User: The target is a cyanobacterial aspartyl protease, or one domain of it: MIHGYFGDEGQLFFEVELISADGLNMPVDTLLDTGFTGFMAINKQDLDALNWEFISEQRMRTAQGIKIFDIYLGKVILDNQEYEIPVYAGDQLTEILLGSRWLEFLPLVVNFQAGILTLG

The starting binder is a nanobody: QVQLVESGGGSVQAGGSLRLSCAASGSISSIRYMGWFRQAPGKEREGVAALRTSSGKTYYANSVKGRFTVSLDNAKNTVYLQMNSLKPEDTALYYCAAFRRIRGLWNSASNVDYWGQGTQVTVSA

Computed backbone of the complex, before any changes:
Amino acid sequence: MIHGYFGDEGQLFFEVELISADGLNMPVDTLLDTGFTGFMAINKQDLDALNWEFISEQRMRTAQGIKIFDIYLGKVILDNQEYEIPVYAGDQLTEILLGSRWLEFLPLVVNFQAGILTLG
Amino acid sequence: QVQLVESGGGSVQAGGSLRLSCAASGSISSIRYMGWFRQAPGKEREGVAALRTSSGKTYYANSVKGRFTVSLDNAKNTVYLQMNSLKPEDTALYYCAAFRRIRGLWNSASNVDYWGQGTQVTVSA
Repeated sequence: MIHGYFGDEGQLFFEVELISADGLNMPVDTLLDTGFTGFMAINKQDLDALNWEFISEQRMRTAQGIKIFDIYLGKVILDNQEYEIPVYAGDQLTEILLGSRWLEFLPLVVNFQAGILTLG
Repeated sequence: QVQLVESGGGSVQAGGSLRLSCAASGSISSIRYMGWFRQAPGKEREGVAALRTSSGKTYYANSVKGRFTVSLDNAKNTVYLQMNSLKPEDTALYYCAAFRRIRGLWNSASNVDYWGQGTQVTVSA
């Protein structure tokens, strides 16, 4: 189970780590976005430092229409466990997104009144 | 407002060591990351080392991993950078940095909310 924190505008943030292809651990703060149905989305500009292997392109429906994303085989540490996951990469992302695919097996608890935010 | 004051810079021959200090004061409770960036003449600021204040975990650029150690003294709100086995390419102006969260990768200067004034480190051959 990991504890997140609320942003100033009510965002749901979780601290995780990425592992580069060279084995370098990199801390990131992810924005939980239940409207994103994958595991993780990242800006393409961040890929140069990660050197992850390209898998494919995929079309994805978003609020702004159908967008094409490059998919990379990424590694993330969440709750001290390492996961190898498909990571969507796009041009216009200003946040690293944590998607709803995690919620298929990690319970999300959100209680603004009590100040509780947990995943897992 | 957070204020960051660096000290410990100076000149040293290659292979030598230096220890940088950065005292933090002000509204520091919202700071989730503290660390060090550096800027050589004509280059952009690059992340050197950082720690996540919630866990104490540390992160390093590949170029300094194994030679530099970042640490935090919570009682004094002071972050340190121990620099060993210094090389001429480590010559730069070193900045203490503090930030509330990472928006992308940790080593980007765009994440930093508060900068120190910088302290010069010069490593001669």

Where is the site?

Model: It spans target strands carrying E15, E17 and M26 through D29, a helix bearing Q45 and D46, and the E95 loop. Numbering is sequential along each chain, not an antibody scheme. All structures and outcomes here are computed, not measured. Each variant is compared with the parent, the best design so far.

User: How is binding affected by I102P, G104Y and S108Y in CDR3?

Model: Very negatively, by prediction, with no reliable pose. In the parent, I102 rests on target P27 and V28, G104 skims the surface, and S108 makes no lasting contact. Tyrosine may crowd position 104, but no mutation is tested alone.

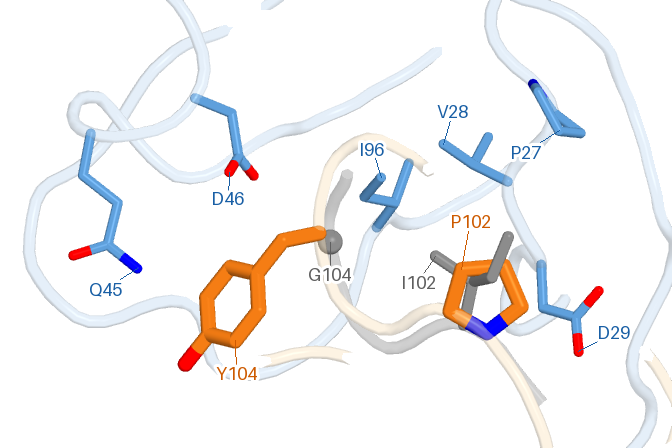
I102P and G104Y near target P27, V28 and D46, with old side chains gray, new ones orange and target residues blue. In every panel, a dashed line is a polar contact in that particular model; some don't hold up in repeat predictions, and the text doesn't count them.

User: How would R101K, G104L and L105V fare?

Model: Likely far worse, with no convincing placement. Binder R101 normally forms a salt bridge with target E95, and L105 lies against M26 and D46. Shorter replacements may not reach, and G104 again gains bulk.

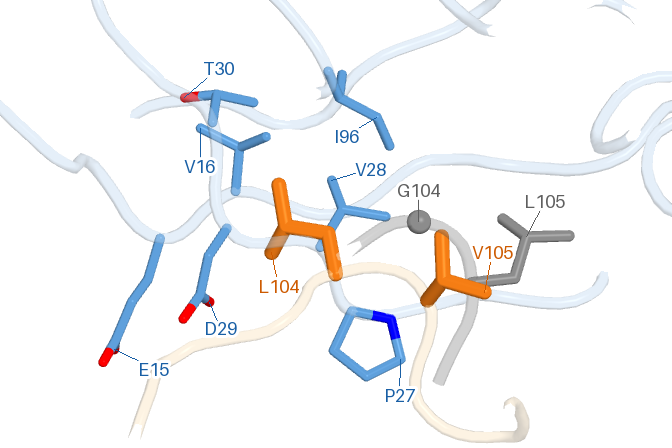
G104L and L105V, laid onto the parent's pose, near target P27, V28 and I96.

User: Does binding rise after R52K and S54D in CDR2, plus G104N?

Model: No, predicted binding falls sharply, and the pose is uncertain. The parent's R52 pairs with target E15 and D29, while S54 hydrogen-bonds to E15. Aspartate could repel that glutamate, though replacing G104 might suffice.

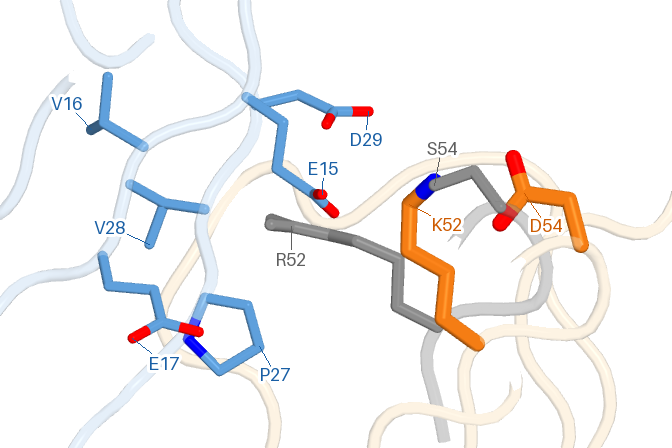
R52K and S54D near target E15, E17 and D29.

User: With Y33H in CDR1, plus K57I and Y59G in CDR2, is binding more or less avid?

Model: Less avid, as modelled. H33 keeps the hydrogen bond to target D29 but loses tyrosine's packing. I57 touches E17 without lysine's salt bridge, and G59 gives up a hydrogen bond to E17 and most contact with N25 and P27.

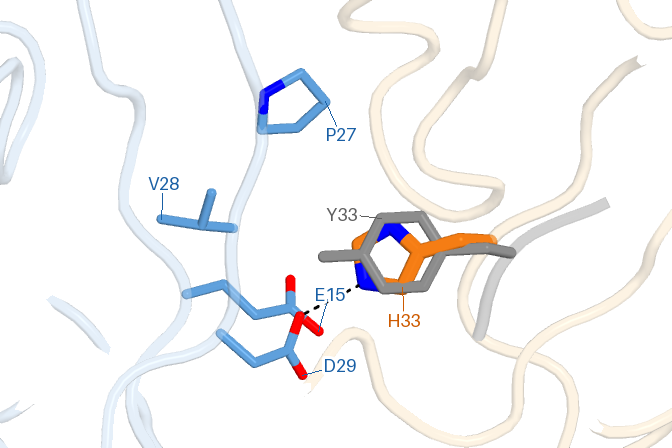
Y33H near target E15, P27 and D29.

User: I'm considering R32Y in CDR1 with R103G and N107T in CDR3. Better or worse?

Model: Much worse in the prediction, which finds no dependable pose. The parent's R32 leans on target Y5, R103 pairs with E95, and N107 grazes M26. Removing positive charge plausibly hurts against this acidic surface.

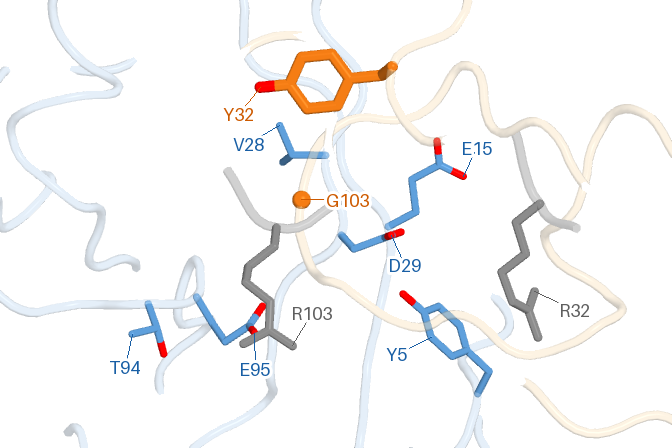
R103G and R32Y near target Y5, D29 and E95.

User: What do Y33F, F99W and I102P do to binding?

Model: Little, by prediction, so the parent stays. F33 keeps target P27 but cannot hydrogen-bond to D29, which now pairs with binder R32. P102 nestles against V28 and D29, R103 loses E95, and position 99 stays out of contact. Proline at 102 therefore seems tolerable in this setting.

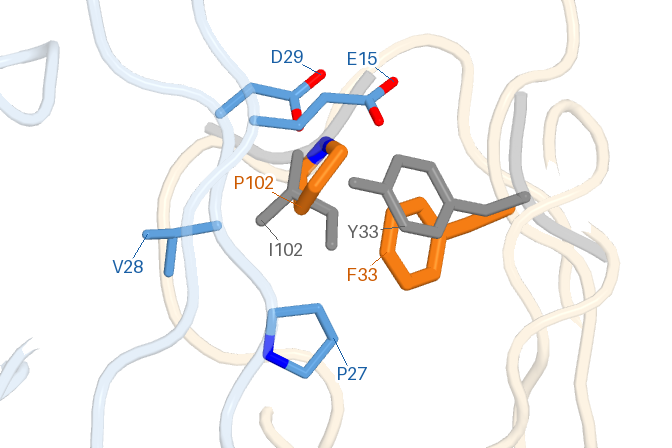
I102P and Y33F near target P27, V28 and D29.

User: How would R101G, N107T and S108Q compare?

Model: Likely better, and they become the parent. G101 gives up target F13 and E95, but T107 settles against M26 and Q108 brushes D46. Binder I102 gains a backbone-to-backbone hydrogen bond with D29, and Y33 shifts from D29 to E15. The loop may sit better, though no single mutation can be credited.

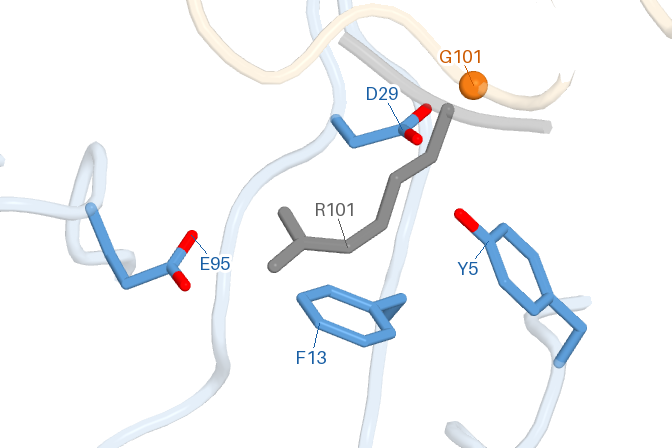
R101G near target F13, D29 and E95.

User: Does binding rise after W106F in CDR3?

Model: Yes, predicted binding rises greatly, and F106 is carried forward. Both rings lie on target M26 and P27, and binder R100 picks up a salt bridge with D8. The smaller ring may suit this nonpolar patch, but the contacts hardly explain so large a gain.

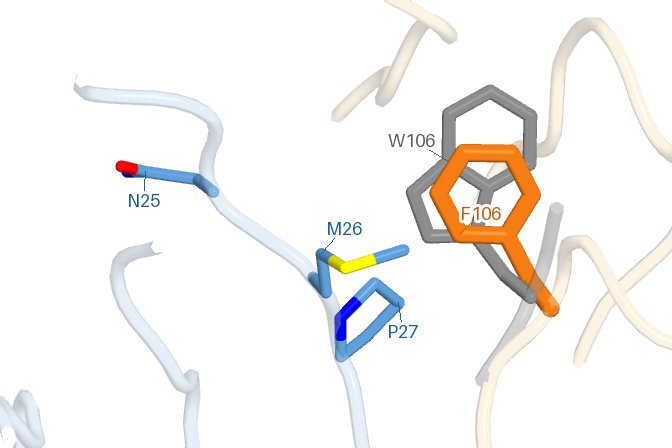
W106F near target N25, M26 and P27.

User: Is binding more or less avid with S55D in CDR2, G101R and I102L?

Model: More avid in the model, making this the parent. Restored R101 recovers target F13 and E95, while R103 loses them and R100 loses D8. L102 keeps the backbone pairing with D29 and adds packing on P27 and V28. Binder R32 gains salt bridges to E15 and D29, and L105's backbone bonds to D46. D55 makes no steady contact.

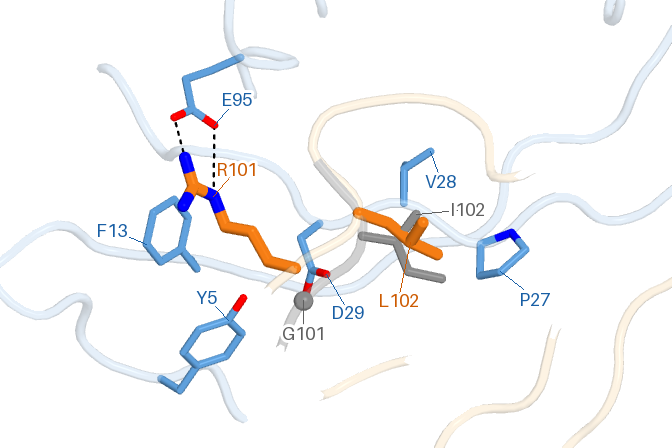
I102L and G101R near target F13, V28, D29 and E95.

User: Suppose I order Y33F, Y59F and R103Q. Better or worse?

Model: Worse; predicted binding drops. The rings still pack, but without hydroxyls they lose their hydrogen bonds to target E15 and E17. Q103 reaches T94's backbone, while binder L105, S110 and N111 lose their bonds to the helix.

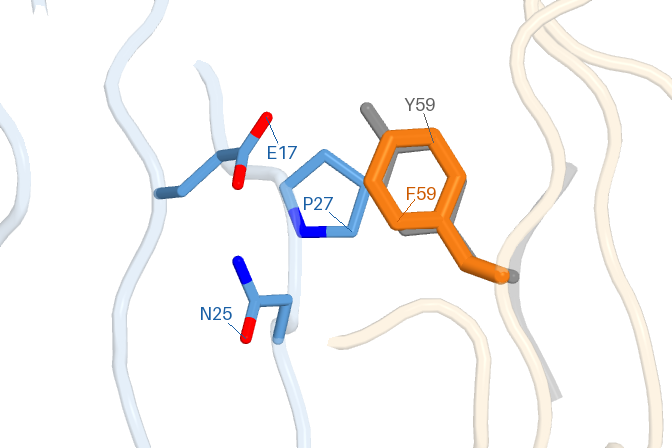
Y59F near target E17, N25 and P27.

User: How is binding affected by Y33R, L102E and R103E?

Model: The predicted effect is strongly negative, with no trustworthy pose. Y33's ring and L102's nonpolar packing are removed, and the new glutamates would sit near target D29 and E95, probably causing repulsion.

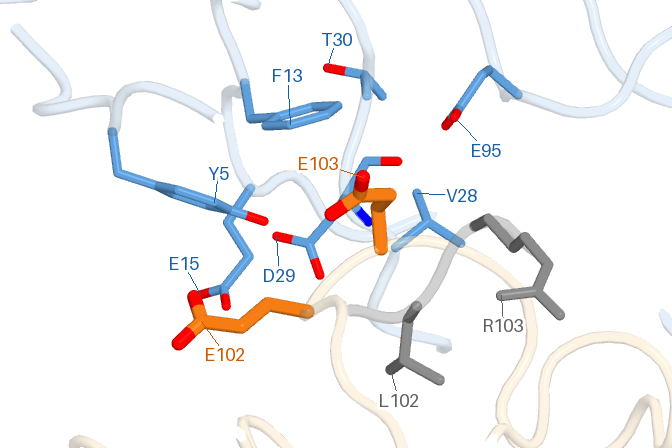
L102E and R103E, laid onto the parent's pose, near target V28, D29 and E95.

User: How would L102P, T107I and Q108S fare?

Model: Likely far worse. P102 retains packing and backbone pairing with target D29, and I107 meets M26. However, S108 lets go of D46, and binder L105, S110 and N111 lose their helix bonds. Since proline was tolerated earlier, that loosening may matter more.

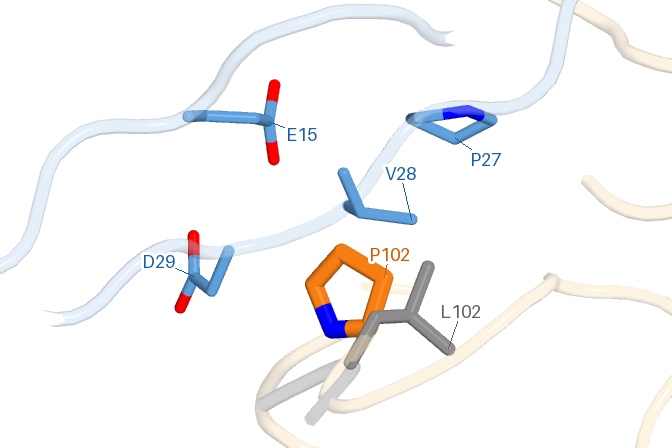
L102P near target P27, V28 and D29.

User: Does binding rise after Y59F, R103Y and S110L?

Model: No, it is predicted to fall steeply. F59 loses the hydrogen bond to target E17, and L110 the one to Q45. Y103 finds no stable contact where arginine grazed the surface. Binder Q108 bonds to D46, but L105 and N111 no longer do.

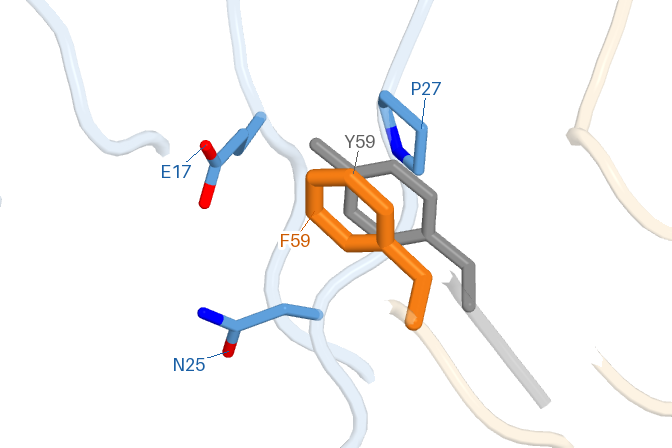
Y59F near target E17, N25 and P27.

User: Does R103Y alone bind more or less avidly?

Model: Less avidly, by prediction. Tyrosine presses on target E95, which arginine only brushed, and binder R101 loses its salt bridge there. L102 also slips off V28, and L105 loses its bond to D46. Arginine's charge and flexibility may suit this acidic edge better.

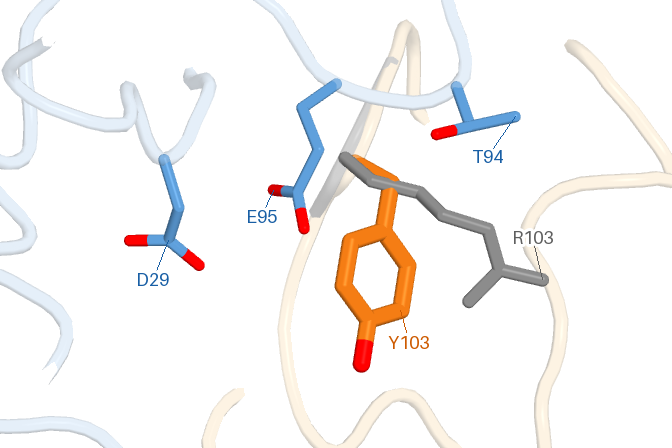
R103Y near target D29, T94 and E95.

User: And G104K, better or worse?

Model: Far worse in the model. Like glycine, lysine only skims the target, yet binder F106 leaves P27, and L105 and S110 lose their bonds to D46 and Q45. The loop probably needs glycine's small size or backbone freedom, consistent with every replacement tried.

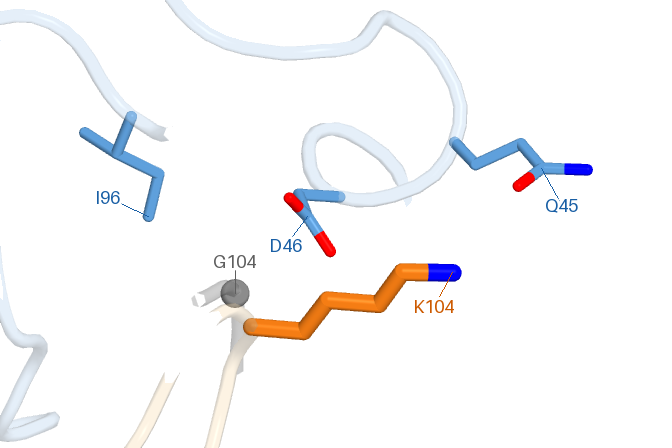
G104K near target Q45, D46 and I96.

User: How is binding affected by R32Y, Y59V and L102M?

Model: Very negatively, as computed. Y32 hydrogen-bonds to target E15 but loses arginine's salt bridges and contact with Y5. V59 abandons E17, touching L24, M26 and P27 instead. M102 keeps the backbone bonds to D29, but both it and binder F106 lose P27.

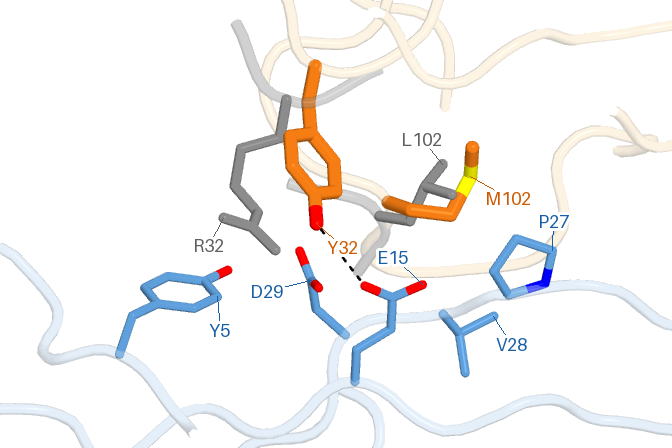
L102M and R32Y near target Y5, E15, P27 and D29.

User: Which design comes out best?

Model: The one carrying S55D, I102L, W106F, N107T and S108Q, predicted to bind far better than the start, with a confident interface: QVQLVESGGGSVQAGGSLRLSCAASGSISSIRYMGWFRQAPGKEREGVAALRTSDGKTYYANSVKGRFTVSLDNAKNTVYLQMNSLKPEDTALYYCAAFRRLRGLFTQASNVDYWGQGTQVTVSA

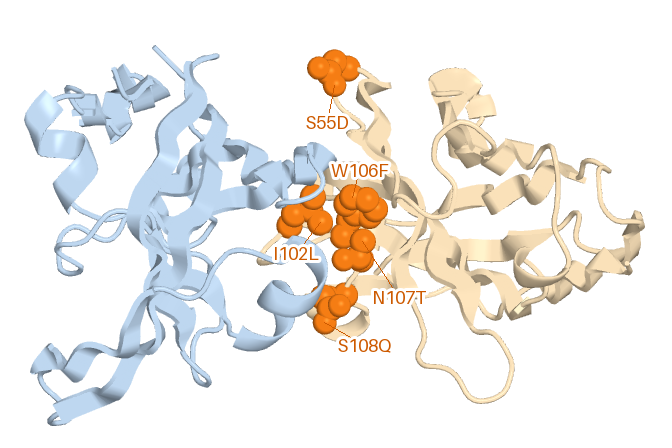
The final complex, target pale blue and binder pale orange, with side chains that differ from the start as orange spheres.

User: What does this target want from a binder?

Model: The predictions favor a nonpolar center with positive and polar surroundings. Binder L102, L105 and F106 cover target M26 through V28, with L102's backbone paired to D29. Phenylalanine over tryptophan at 106 is the only gain isolated to one mutation.

Around them, binder R32, R52, K57 and R101 meet target E15, D29, E17 and E95, although an improved variant did without R101. Tyrosines at 33 and 59 supply both packing and hydrogen bonds, while Q108, S110 and N111 hold the helix at Q45 and D46.

Single mutations argue for keeping G104 and R103, despite their slight contact. Combined mutations suggest, less firmly, avoiding acidic side chains facing the target's carboxylates, replacement of R32 or Y59, and changes that loosen CDR3 from the helix.